The patch of target covered by the binder is mixed in character: nonpolar side chains on strands and loops, a run of exposed loop backbone, acidic residues in more than one place, and part of a helix. It belongs to an STY4528 family pathogenicity island replication protein from Enterobacteriaceae, and the chain used here may be only one domain of it. The binder is an 89-residue minibinder made of three helices. Structures and binding effects alike are computed, with a calculated interface score and no experiment behind each one.

Target sequence: MKSDDRLLFLGNPQQSVPKRLLLARNLSPRDKFAWQLLRLHARDDGSGVFPSYNDLQGWLSDQPEGEKASRSTVSNALMMLRITRWLSLCQRLRDEQSGRITGNLYALHDAPLTHADACRMDSEYLALLTACSRHRNRRIRNIAIGLLLTLQQPVDSGRTCTESPLKTAPGLNRGLSKNARVFN
Starting binder: DKKEFEKEVKELEKEEKELAKEFKKLAKKHPPPKYVRAAIRKFLRKFRRLMREAKVNPKNRKRNIRQMRQALKLMEKILDFGRSRAERQ

Folding the sequences together gives this model.
């Protein structure tokens, strides 16, 4: 599993750590460091090896020469990068014989994508964002809810969106989320 | 079996040629960022390498076909992304 996941850098390879990443108020310092760890491993031809959870647990730990971070700590940081559109799941690779997923290809970005571009790059993005609005982690949940609310406020119509995803089931309007492709 | 393989390769070859034509047209009119163009070129080279291997060595046909489809689907996503970025330039 860990050796099967690949990491594409889809951004300017001449650029250092993006200023927008470092100054982002919707990411924790750990989330920002996770991006940098992924950047060390991403390659512009998609051949980069996505770091293992075990490696990321060590590198994202707050304990110098001490205990590794939990698997949830790693998972939460990667999830934050995905919902904020710094990281996209571009492809699930399936073995045609068994039907099993043999690995994933992720793309790492040098700026947060617009919602529309994130959906183009990651067909599961809207479902992911909707699921994260019910996530157990408060930070992930609150950021996901905020992102969903911005999708419900159409800019062109002049109408104020009076219905929020918080008042209706997260799956409501998934087929009606055409307004979301304009935001961000 | 062999006939089905040859049909599949022809379909993939046609799809790749259409994508390459779209990419070339986009690169002329509204070129996407340099890193996008580089990524598409790298995956096109991979696809063409897999195609040559599939035609010469039948031993890994299914794997080569799978990897060609994966590369083609990925290139379609990258091209759509690049088209979107070019329109905003």
């Amino acid at each position: 599993m860990k050796s099967d996941d690949r990491l594409l850098f889809l951004g300017n390879p001449q650029q250092s750590v993006p200023k927008r990443l470092l100054l982002a108020r919707n990411l924790s310092p750990r989330d920002k460091f996770a991006w940098q760890l992924l950047r060390l491993h991403a390659r512009d031809d998609g051949s980069g090896v996505f770091p293992s959870y075990n490696d990321l647990q060590g590198w994202l730990s707050d304990q110098p020469e001490g205990e590794k971070a939990s698997r949830s700590t790693v998972s939460n940081a990667l999830m934050m990068l995905r919902i904020t559109r710094w990281l996209s799941l571009c492809q699930r690779l399936r073995d045609e014989q068994s039907g099993r997923i043999t690995g994933n290809l992720y793309a790492l970005h040098d700026a947060p994508l617009t919602h529309a571009d994130a959906c183009r790059m990651d067909s599961e993005y809207l479902a992911l964002l909707t699921a994260c609005s019910r996530h157990r982690n408060r930070r992930i949940r609150n950021i996901a809810i905020g992102l969903l609310l911005t999708l419900q406020q159409p800019v062109d119509s002049g109408r104020t969106c009076t219905e929020s995803p918080l008042k209706t089931a997260p799956g409501l309007n998934r087929g009606l989320s055409k307004n979301a492709r304009v935001f961000n | 079996d062999k006939k089905e393989f040859e049909k599949e390769v022809k379909e993939l070859e046609k799809e790749e040629k259409e994508l390459a034509k779209e990419f070339k047209k986009l690169a002329k009119k509204h070129p996407p960022p340099k890193y996008v163009r580089a990524a598409i070129r790298k995956f096109l080279r991979k696809f063409r390498r897999l195609m040559r291997e599939a035609k010469v060595n039948p031993k890994n046909r299914k794997r080569n076909i799978r990897q060609m489809r994966q590369a083609l689907k990925l290139m379609e996503k990258i091209l759509d992304f690049g088209r979107s970025r070019a329109e905003r330039q």

In the starting model, helix 2 of the binder faces two target loops. Binder Tyr35 lies against target Leu10, Gly11 and Asn12, while Lys42 pairs with target Asp44 and Phe43 rests on target Asp45. Helix 3 supplies the rest. Its Arg69 pairs with target Glu96, the backbone of Gln70 hydrogen-bonds to target Gln91, and Leu74 covers target Leu105. Further along, Lys77 hydrogen-bonds to the backbone of target Cys90 and Met121, Phe81 sits among target Leu10, Leu113, Asp117 and Met121, Ser84 hydrogen-bonds to target Asp117 and Arg120, and Arg88 pairs with target Asp117. This design is the first template.

p.Phe43Arg/p.Gln70Thr/p.Lys77Val is a far poorer predicted binder than the template, which stays as it is. The model finds no reliable placement for this mutant, so its new contacts cannot be read. In the template, binder Lys77 reaches the backbone of target Cys90 and Met121. Valine has no polar side-chain group to replace those hydrogen bonds, which may contribute to the loss.

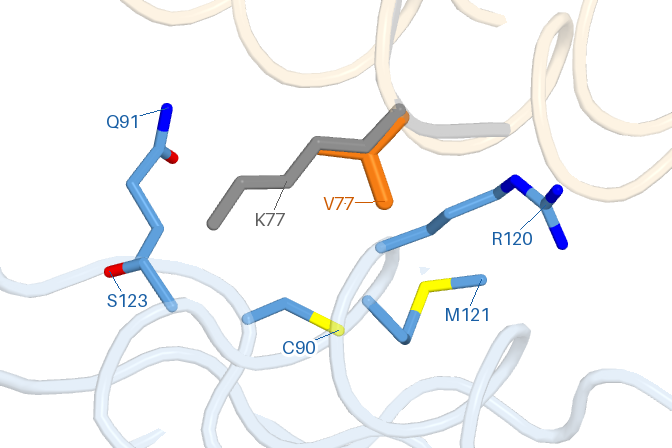
Close-up of p.Lys77Val laid onto the earlier design's pose, with the old side chain in gray, the new one in orange and target Cys90, Gln91, Arg120, Met121 and Ser123 in blue. These views use one predicted model apiece and draw its polar contacts as dashes; the text follows the consensus of the predictions, so the two can differ.

With p.Tyr35Ala/p.Lys77Arg/p.Arg88Met, the calculation strongly disfavors the mutant, and the template is kept. Again no dependable pose emerges. The template's Tyr35 touches the target's Leu10 to Asn12 loop, its Lys77 bonds to target backbone, and its Arg88 pairs with target Asp117. Methionine is uncharged and cannot form that last salt bridge, a likely part of the cost.

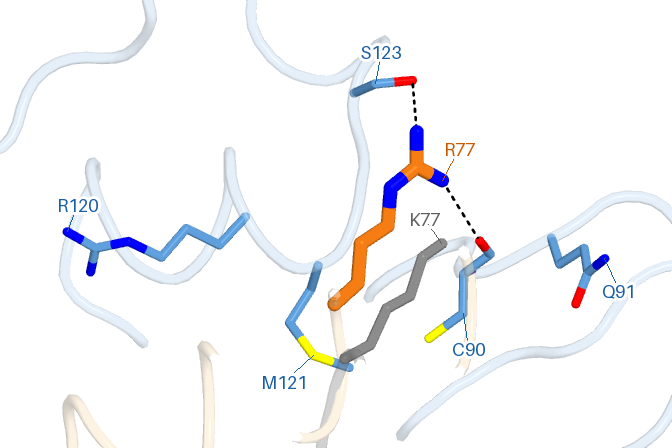
Close-up of p.Lys77Arg near target Cys90, Gln91, Arg120, Met121 and Ser123.

p.Tyr35Phe/p.Gln70Leu/p.Arg88Ser is predicted to bind far more weakly than the template, so none of its changes is carried forward. Phenylalanine keeps the aromatic ring of Tyr35 but not its hydroxyl, and leucine removes the polar side chain of Gln70, which lies against target Leu93. The pose is too uncertain to show where either ends up. Serine at binder position 88 carries no charge to offer target Asp117, which probably hurts.

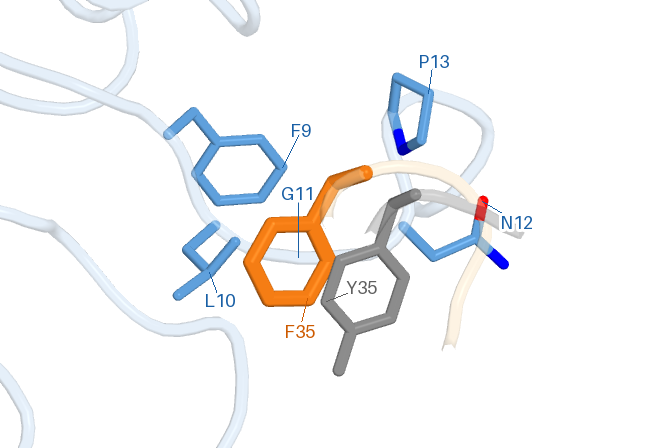
Close-up of p.Tyr35Phe laid onto the earlier design's pose, near target Phe9, Leu10, Gly11, Asn12 and Pro13.

p.Pro33Asn/p.Lys42Arg is a better predicted binder than the template and becomes the new template, with both changes kept. Pro33, in the loop before helix 2, has no steady target contact. Asn33 hydrogen-bonds to the backbone of target Leu10 and Gly11 and rests on target Pro13. Arg42 keeps the positive charge but pairs with target Asp45 instead of Asp44. Nearby, binder Lys34 gains contact with target Pro13, and Tyr35 trades target Leu10, Gly11 and Asn12 for Phe9 and Pro13. The polar amide that asparagine brings to exposed backbone may help, though the two changes are not separated.

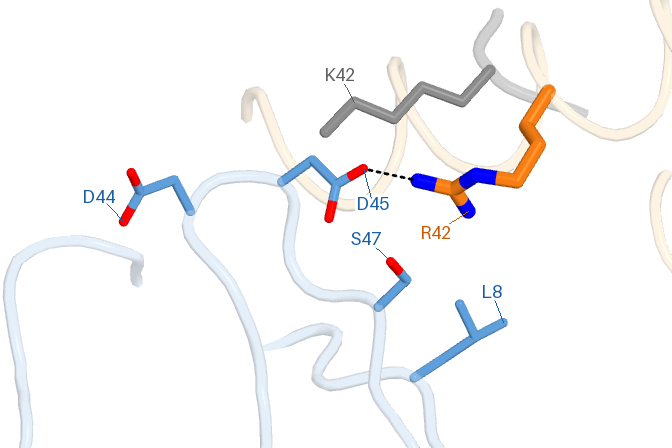
Close-up of p.Lys42Arg near target Leu8, Asp44, Asp45 and Ser47.

p.Arg63Ala/p.Gln70Arg/p.Glu87Ala is predicted to be strongly damaging, and the template stands. Ala63 lies against target Glu96, and position 87 is free of target contact before and after. Arg70 keeps the backbone hydrogen bond to target Gln91 and adds contact with target Arg94, whose positive charge matches its own. The whole pose shifts, however, and binder Asn33 loses its hydrogen bonds to the target. That lost polar contact may explain part of the drop, but the contacts do not show which change causes the shift.

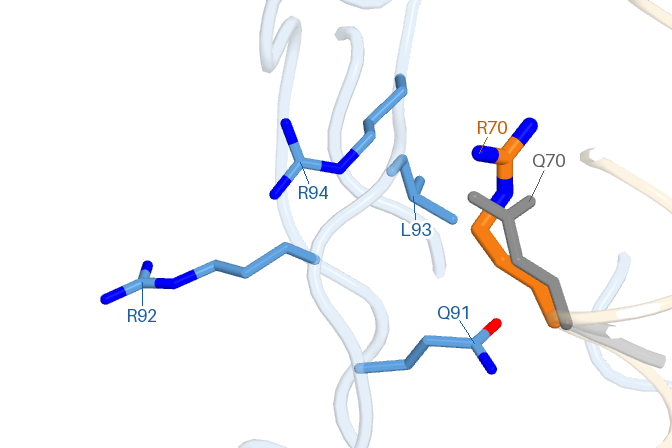
Close-up of p.Gln70Arg near target Gln91, Arg92, Leu93 and Arg94.

p.Leu74Trp/p.Lys77Leu/p.Ser84Lys is a far poorer predicted binder, leaving the template unchanged. Trp74 gives up target Cys90 and Gln91, keeps Leu105, and spreads onto target Arg6, Leu8 and Ser47. Leu77 touches target Leu105 but makes none of the backbone hydrogen bonds of Lys77, and Lys84 only grazes target Gln91, where Ser84 had bonded to target Asp117. The pose moves and binder Asn33 again loses its target contacts. Tryptophan is much larger than leucine and may not fit the same space.

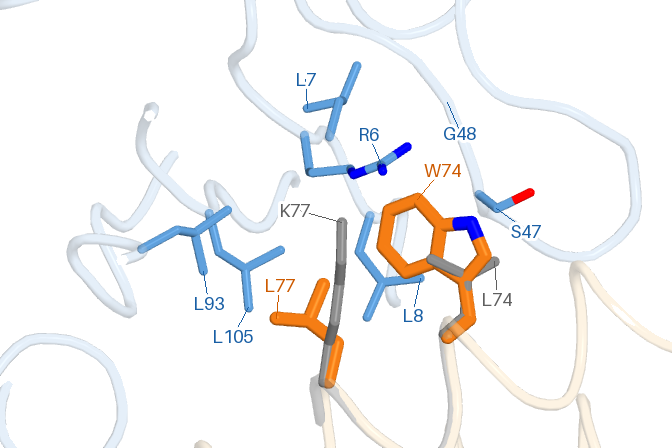
Close-up of p.Leu74Trp and p.Lys77Leu, with the old binder laid onto the new pose, near target Arg6, Leu7, Leu8, Ser47, Gly48, Leu93 and Leu105.

For p.Phe43Leu/p.Lys77Arg/p.Phe81Leu, the calculation is heavily unfavorable, and the template remains. Binder Phe43, which now rests on target Leu8, becomes a leucine with no steady contact. Arg77 still hydrogen-bonds to the backbone of target Cys90, but its other such bond moves from Met121 to Arg120. Leu81 retains target Leu10 and Leu113 but swaps Met121 for Asp117. Leucine's smaller, non-aromatic side chain at position 43 plausibly costs nonpolar contact, although three changes act together.

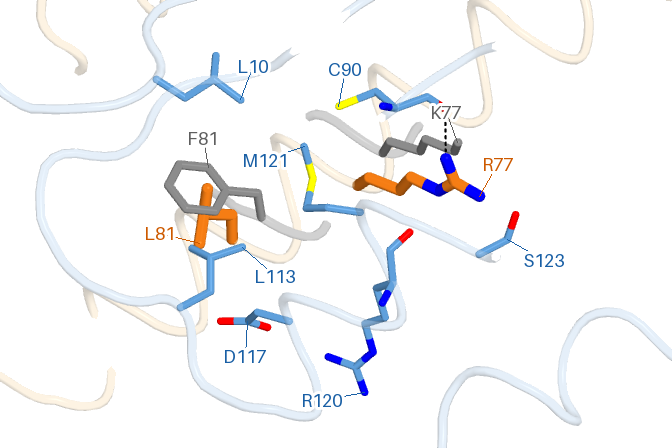
Close-up of p.Lys77Arg and p.Phe81Leu near target Leu10, Cys90, Leu113, Asp117, Arg120, Met121 and Ser123.

p.Arg66Glu/p.Gln70Phe/p.Lys77Arg is predicted to bind much more weakly than the template, which is retained. The modelled mutant has no trustworthy position on the target. In the template, binder Arg66 forms a salt bridge with target Glu96. Glutamate reverses that charge and would set negative against negative, a plausible source of harm that cannot be separated from the changes at 70 and 77.

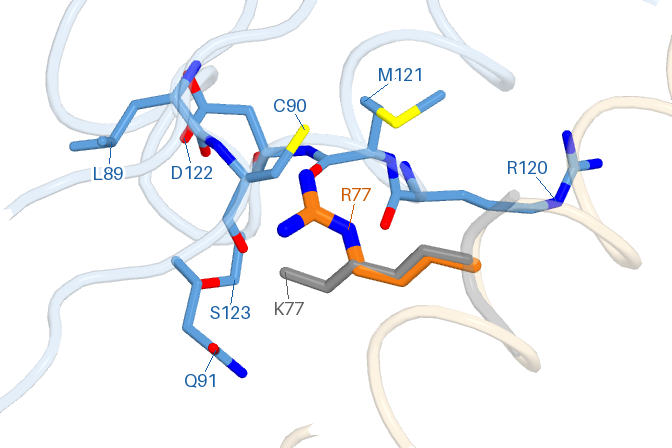
Close-up of p.Lys77Arg laid onto the earlier design's pose, near target Leu89, Cys90, Gln91, Arg120, Met121, Asp122 and Ser123.

p.Lys25Glu/p.Arg83Phe is a far poorer predicted binder, and the template does not change. Neither Lys25, on helix 1, nor Arg83, on helix 3, has a steady target contact beforehand, and the mutant's pose is unreliable. The contacts therefore do not explain the result.

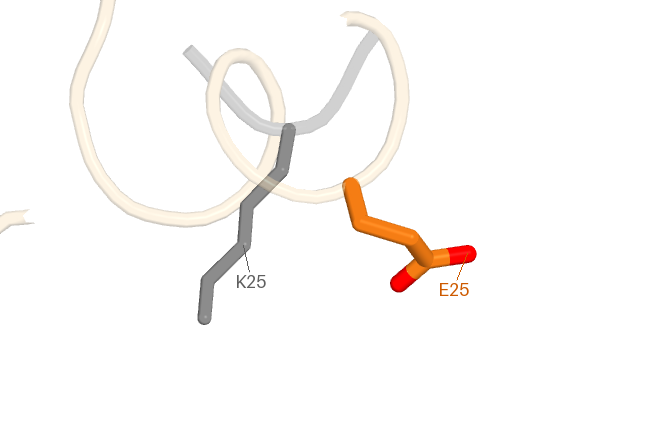
Close-up of p.Lys25Glu, with no target residue close enough to be drawn.

p.Lys34Glu/p.Phe81Leu is strongly disfavored by the calculation, so the template holds. Glu34 loses the contact Lys34 has with target Pro13. Leu81 is left touching only target Asp117, without Leu10, Leu113 or Met121. The pose shifts, binder Asn33 loses its target contacts, and Arg42 pairs with target Asp44. Leucine is smaller than phenylalanine and may fill the nonpolar site less well.

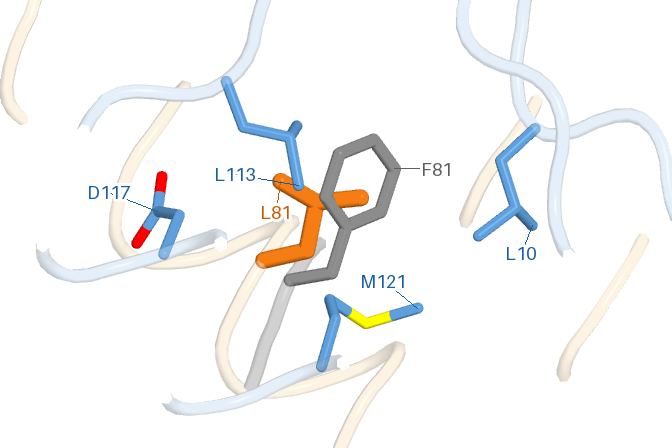
Close-up of p.Phe81Leu near target Leu10, Leu113, Asp117 and Met121.

p.Leu74Gly/p.Arg88Tyr is predicted to be severely damaging, and neither change is adopted. Binder Leu74 normally covers target Cys90, Gln91 and Leu105, while Arg88 pairs with target Asp117. No pose of the mutant can be relied on. Glycine has no side chain with which to cover those three residues, which probably weakens this part of the interface.

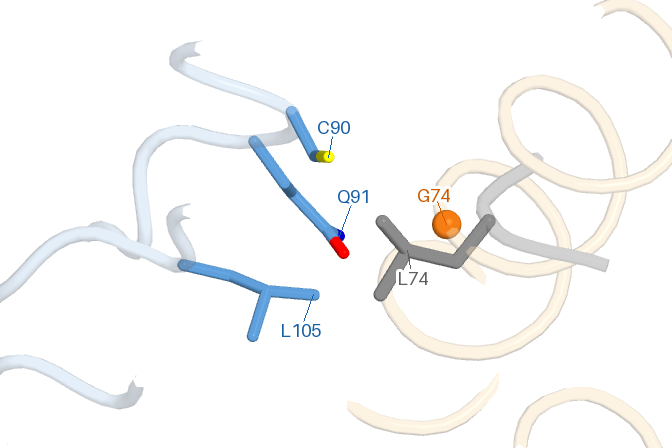
Close-up of p.Leu74Gly near target Cys90, Gln91 and Leu105.

p.Gln70Leu/p.Leu74Met/p.Arg85Tyr is a far poorer predicted binder than the template, which carries on unaltered. The mutant's placement is too uncertain for its contacts to be described. Binder Arg85 pairs with target Asp110 in the template; tyrosine is normally uncharged and cannot keep that salt bridge, a likely contributor alongside the other two changes.

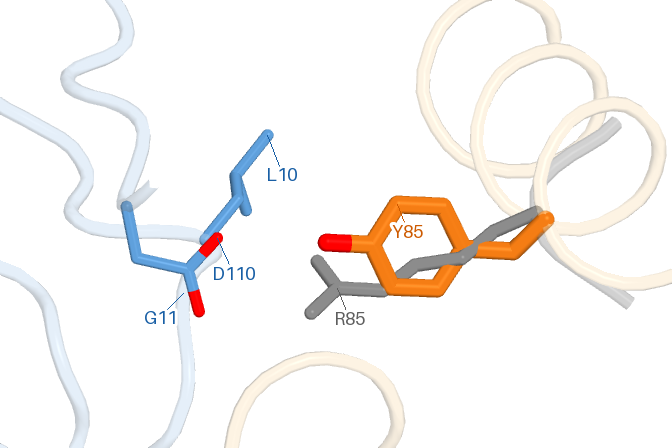
Close-up of p.Arg85Tyr laid onto the earlier design's pose, near target Leu10, Gly11 and Asp110.

p.Tyr35Asn/p.Asn64Met/p.Gln70Arg is predicted to bind more tightly than the template and replaces it, all three changes included. Tyr35 had leaned on target Phe9, Pro13, Asp44, Asp45 and Gly46. Asn35 touches fewer residues, Pro13 and Gly46, but hydrogen-bonds to the backbone of target Phe9 and Gly11. Binder Asn33 gives up its bond to Gly11 while keeping the one to Leu10. Met64 makes no steady contact. Arg70 keeps its backbone bond to target Gln91 and again sits near target Arg94, so that closeness is tolerated here. Asparagine's small polar side chain may suit the exposed loop backbone, but the gain belongs to the set.

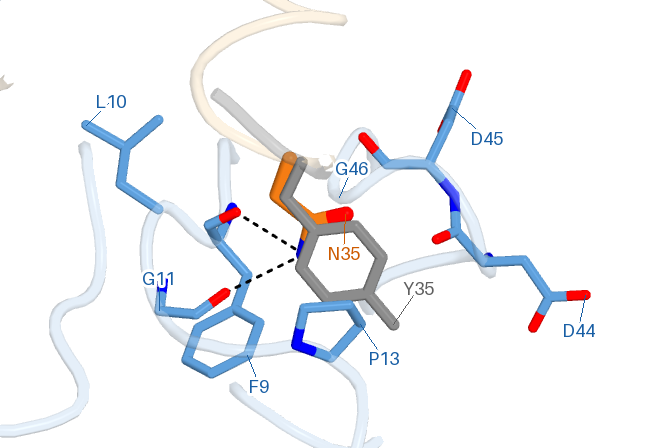
Close-up of p.Tyr35Asn near target Phe9, Leu10, Gly11, Pro13, Asp44, Asp45 and Gly46.

p.Ala38Ser/p.Asp80Arg/p.Phe81Ala is a poorer predicted binder, by a plain rather than a large margin, and the template is kept. Ser38 grazes target Asp45 just as Ala38 did. Arg80 puts a positive charge beside target Arg120, where Asp80 was negative. Ala81 loses target Leu10 and only skims Leu113, Asp117 and Met121. New contacts appear elsewhere, including a salt bridge from binder Arg49 to target Glu96. Alanine is probably too small to replace phenylalanine's nonpolar surface.

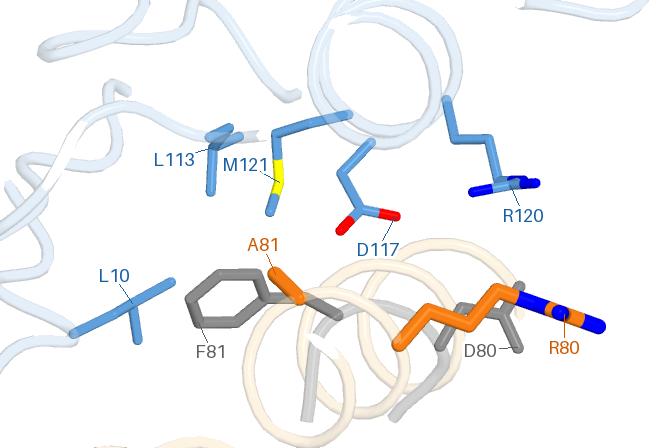
Close-up of p.Phe81Ala and p.Asp80Arg near target Leu10, Leu113, Asp117, Arg120 and Met121.

p.Arg63Ala/p.Leu74Val/p.Glu87Ala is favored by the calculation over the template and takes its place with all three changes. Val74 still covers target Cys90, Gln91 and Leu105, so the smaller nonpolar side chain suffices there. Ala63 merely grazes target Glu96, which Arg63 had rested against, and position 87 remains clear of the target. These contacts do not account for the improvement.

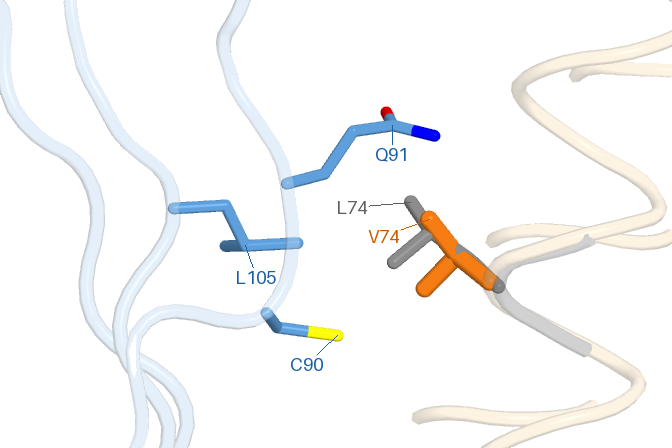
Close-up of p.Leu74Val near target Cys90, Gln91 and Leu105.

This last template is the best design overall, and it is a far better predicted binder than the starting one.

Final binder: DKKEFEKEVKELEKEEKELAKEFKKLAKKHPPNKNVRAAIRRFLRKFRRLMREAKVNPKNRKAMIRQMRRALKVMEKILDFGRSRAARQ

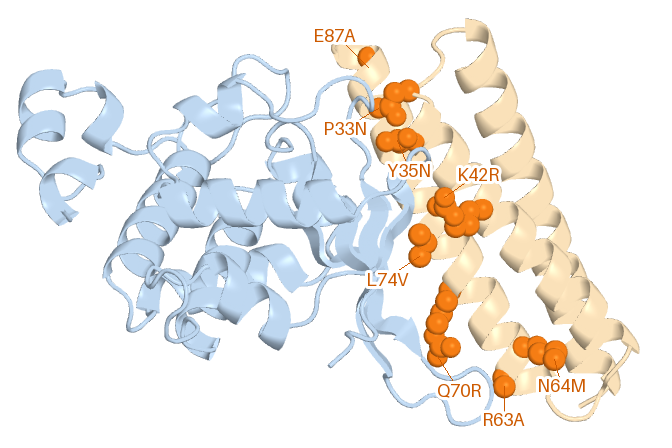
The whole final complex, with the target in pale blue, the binder in pale orange and the side chains that differ from the start as orange spheres.

The predictions favor a binder that meets this target in three ways. Against the loop from target Phe9 to Pro13, they favor small polar side chains that hydrogen-bond to backbone: asparagine at binder positions 33 and 35. Against the target's acidic residues, they favor positive charge: Arg42 at Asp45, Arg85 at Asp110 and Arg88 at Asp117. Every mutant that removes the charge at 85 or 88 scores far worse, though always with other changes present.

Between these lies a nonpolar stretch. Phe81 belongs among target Leu10, Leu113 and Met121, and both leucine and alanine there occur only in poorer mutants. Position 74 accepts leucine or valine, while glycine, methionine and tryptophan appear only in poorer combinations. Lys77 is best left alone: valine, leucine and even arginine accompany large predicted losses, though none is tested by itself. Position 70 is less settled, since arginine there occurs in both a poorer and a better mutant.

What to avoid follows from the same contacts: negative charge facing target Glu96, more positive charge beside target Arg120, and the loss of Asn33's grip on the loop. A position without target contact is not automatically free to change, as the mutant altered at 25 and 83 suggests.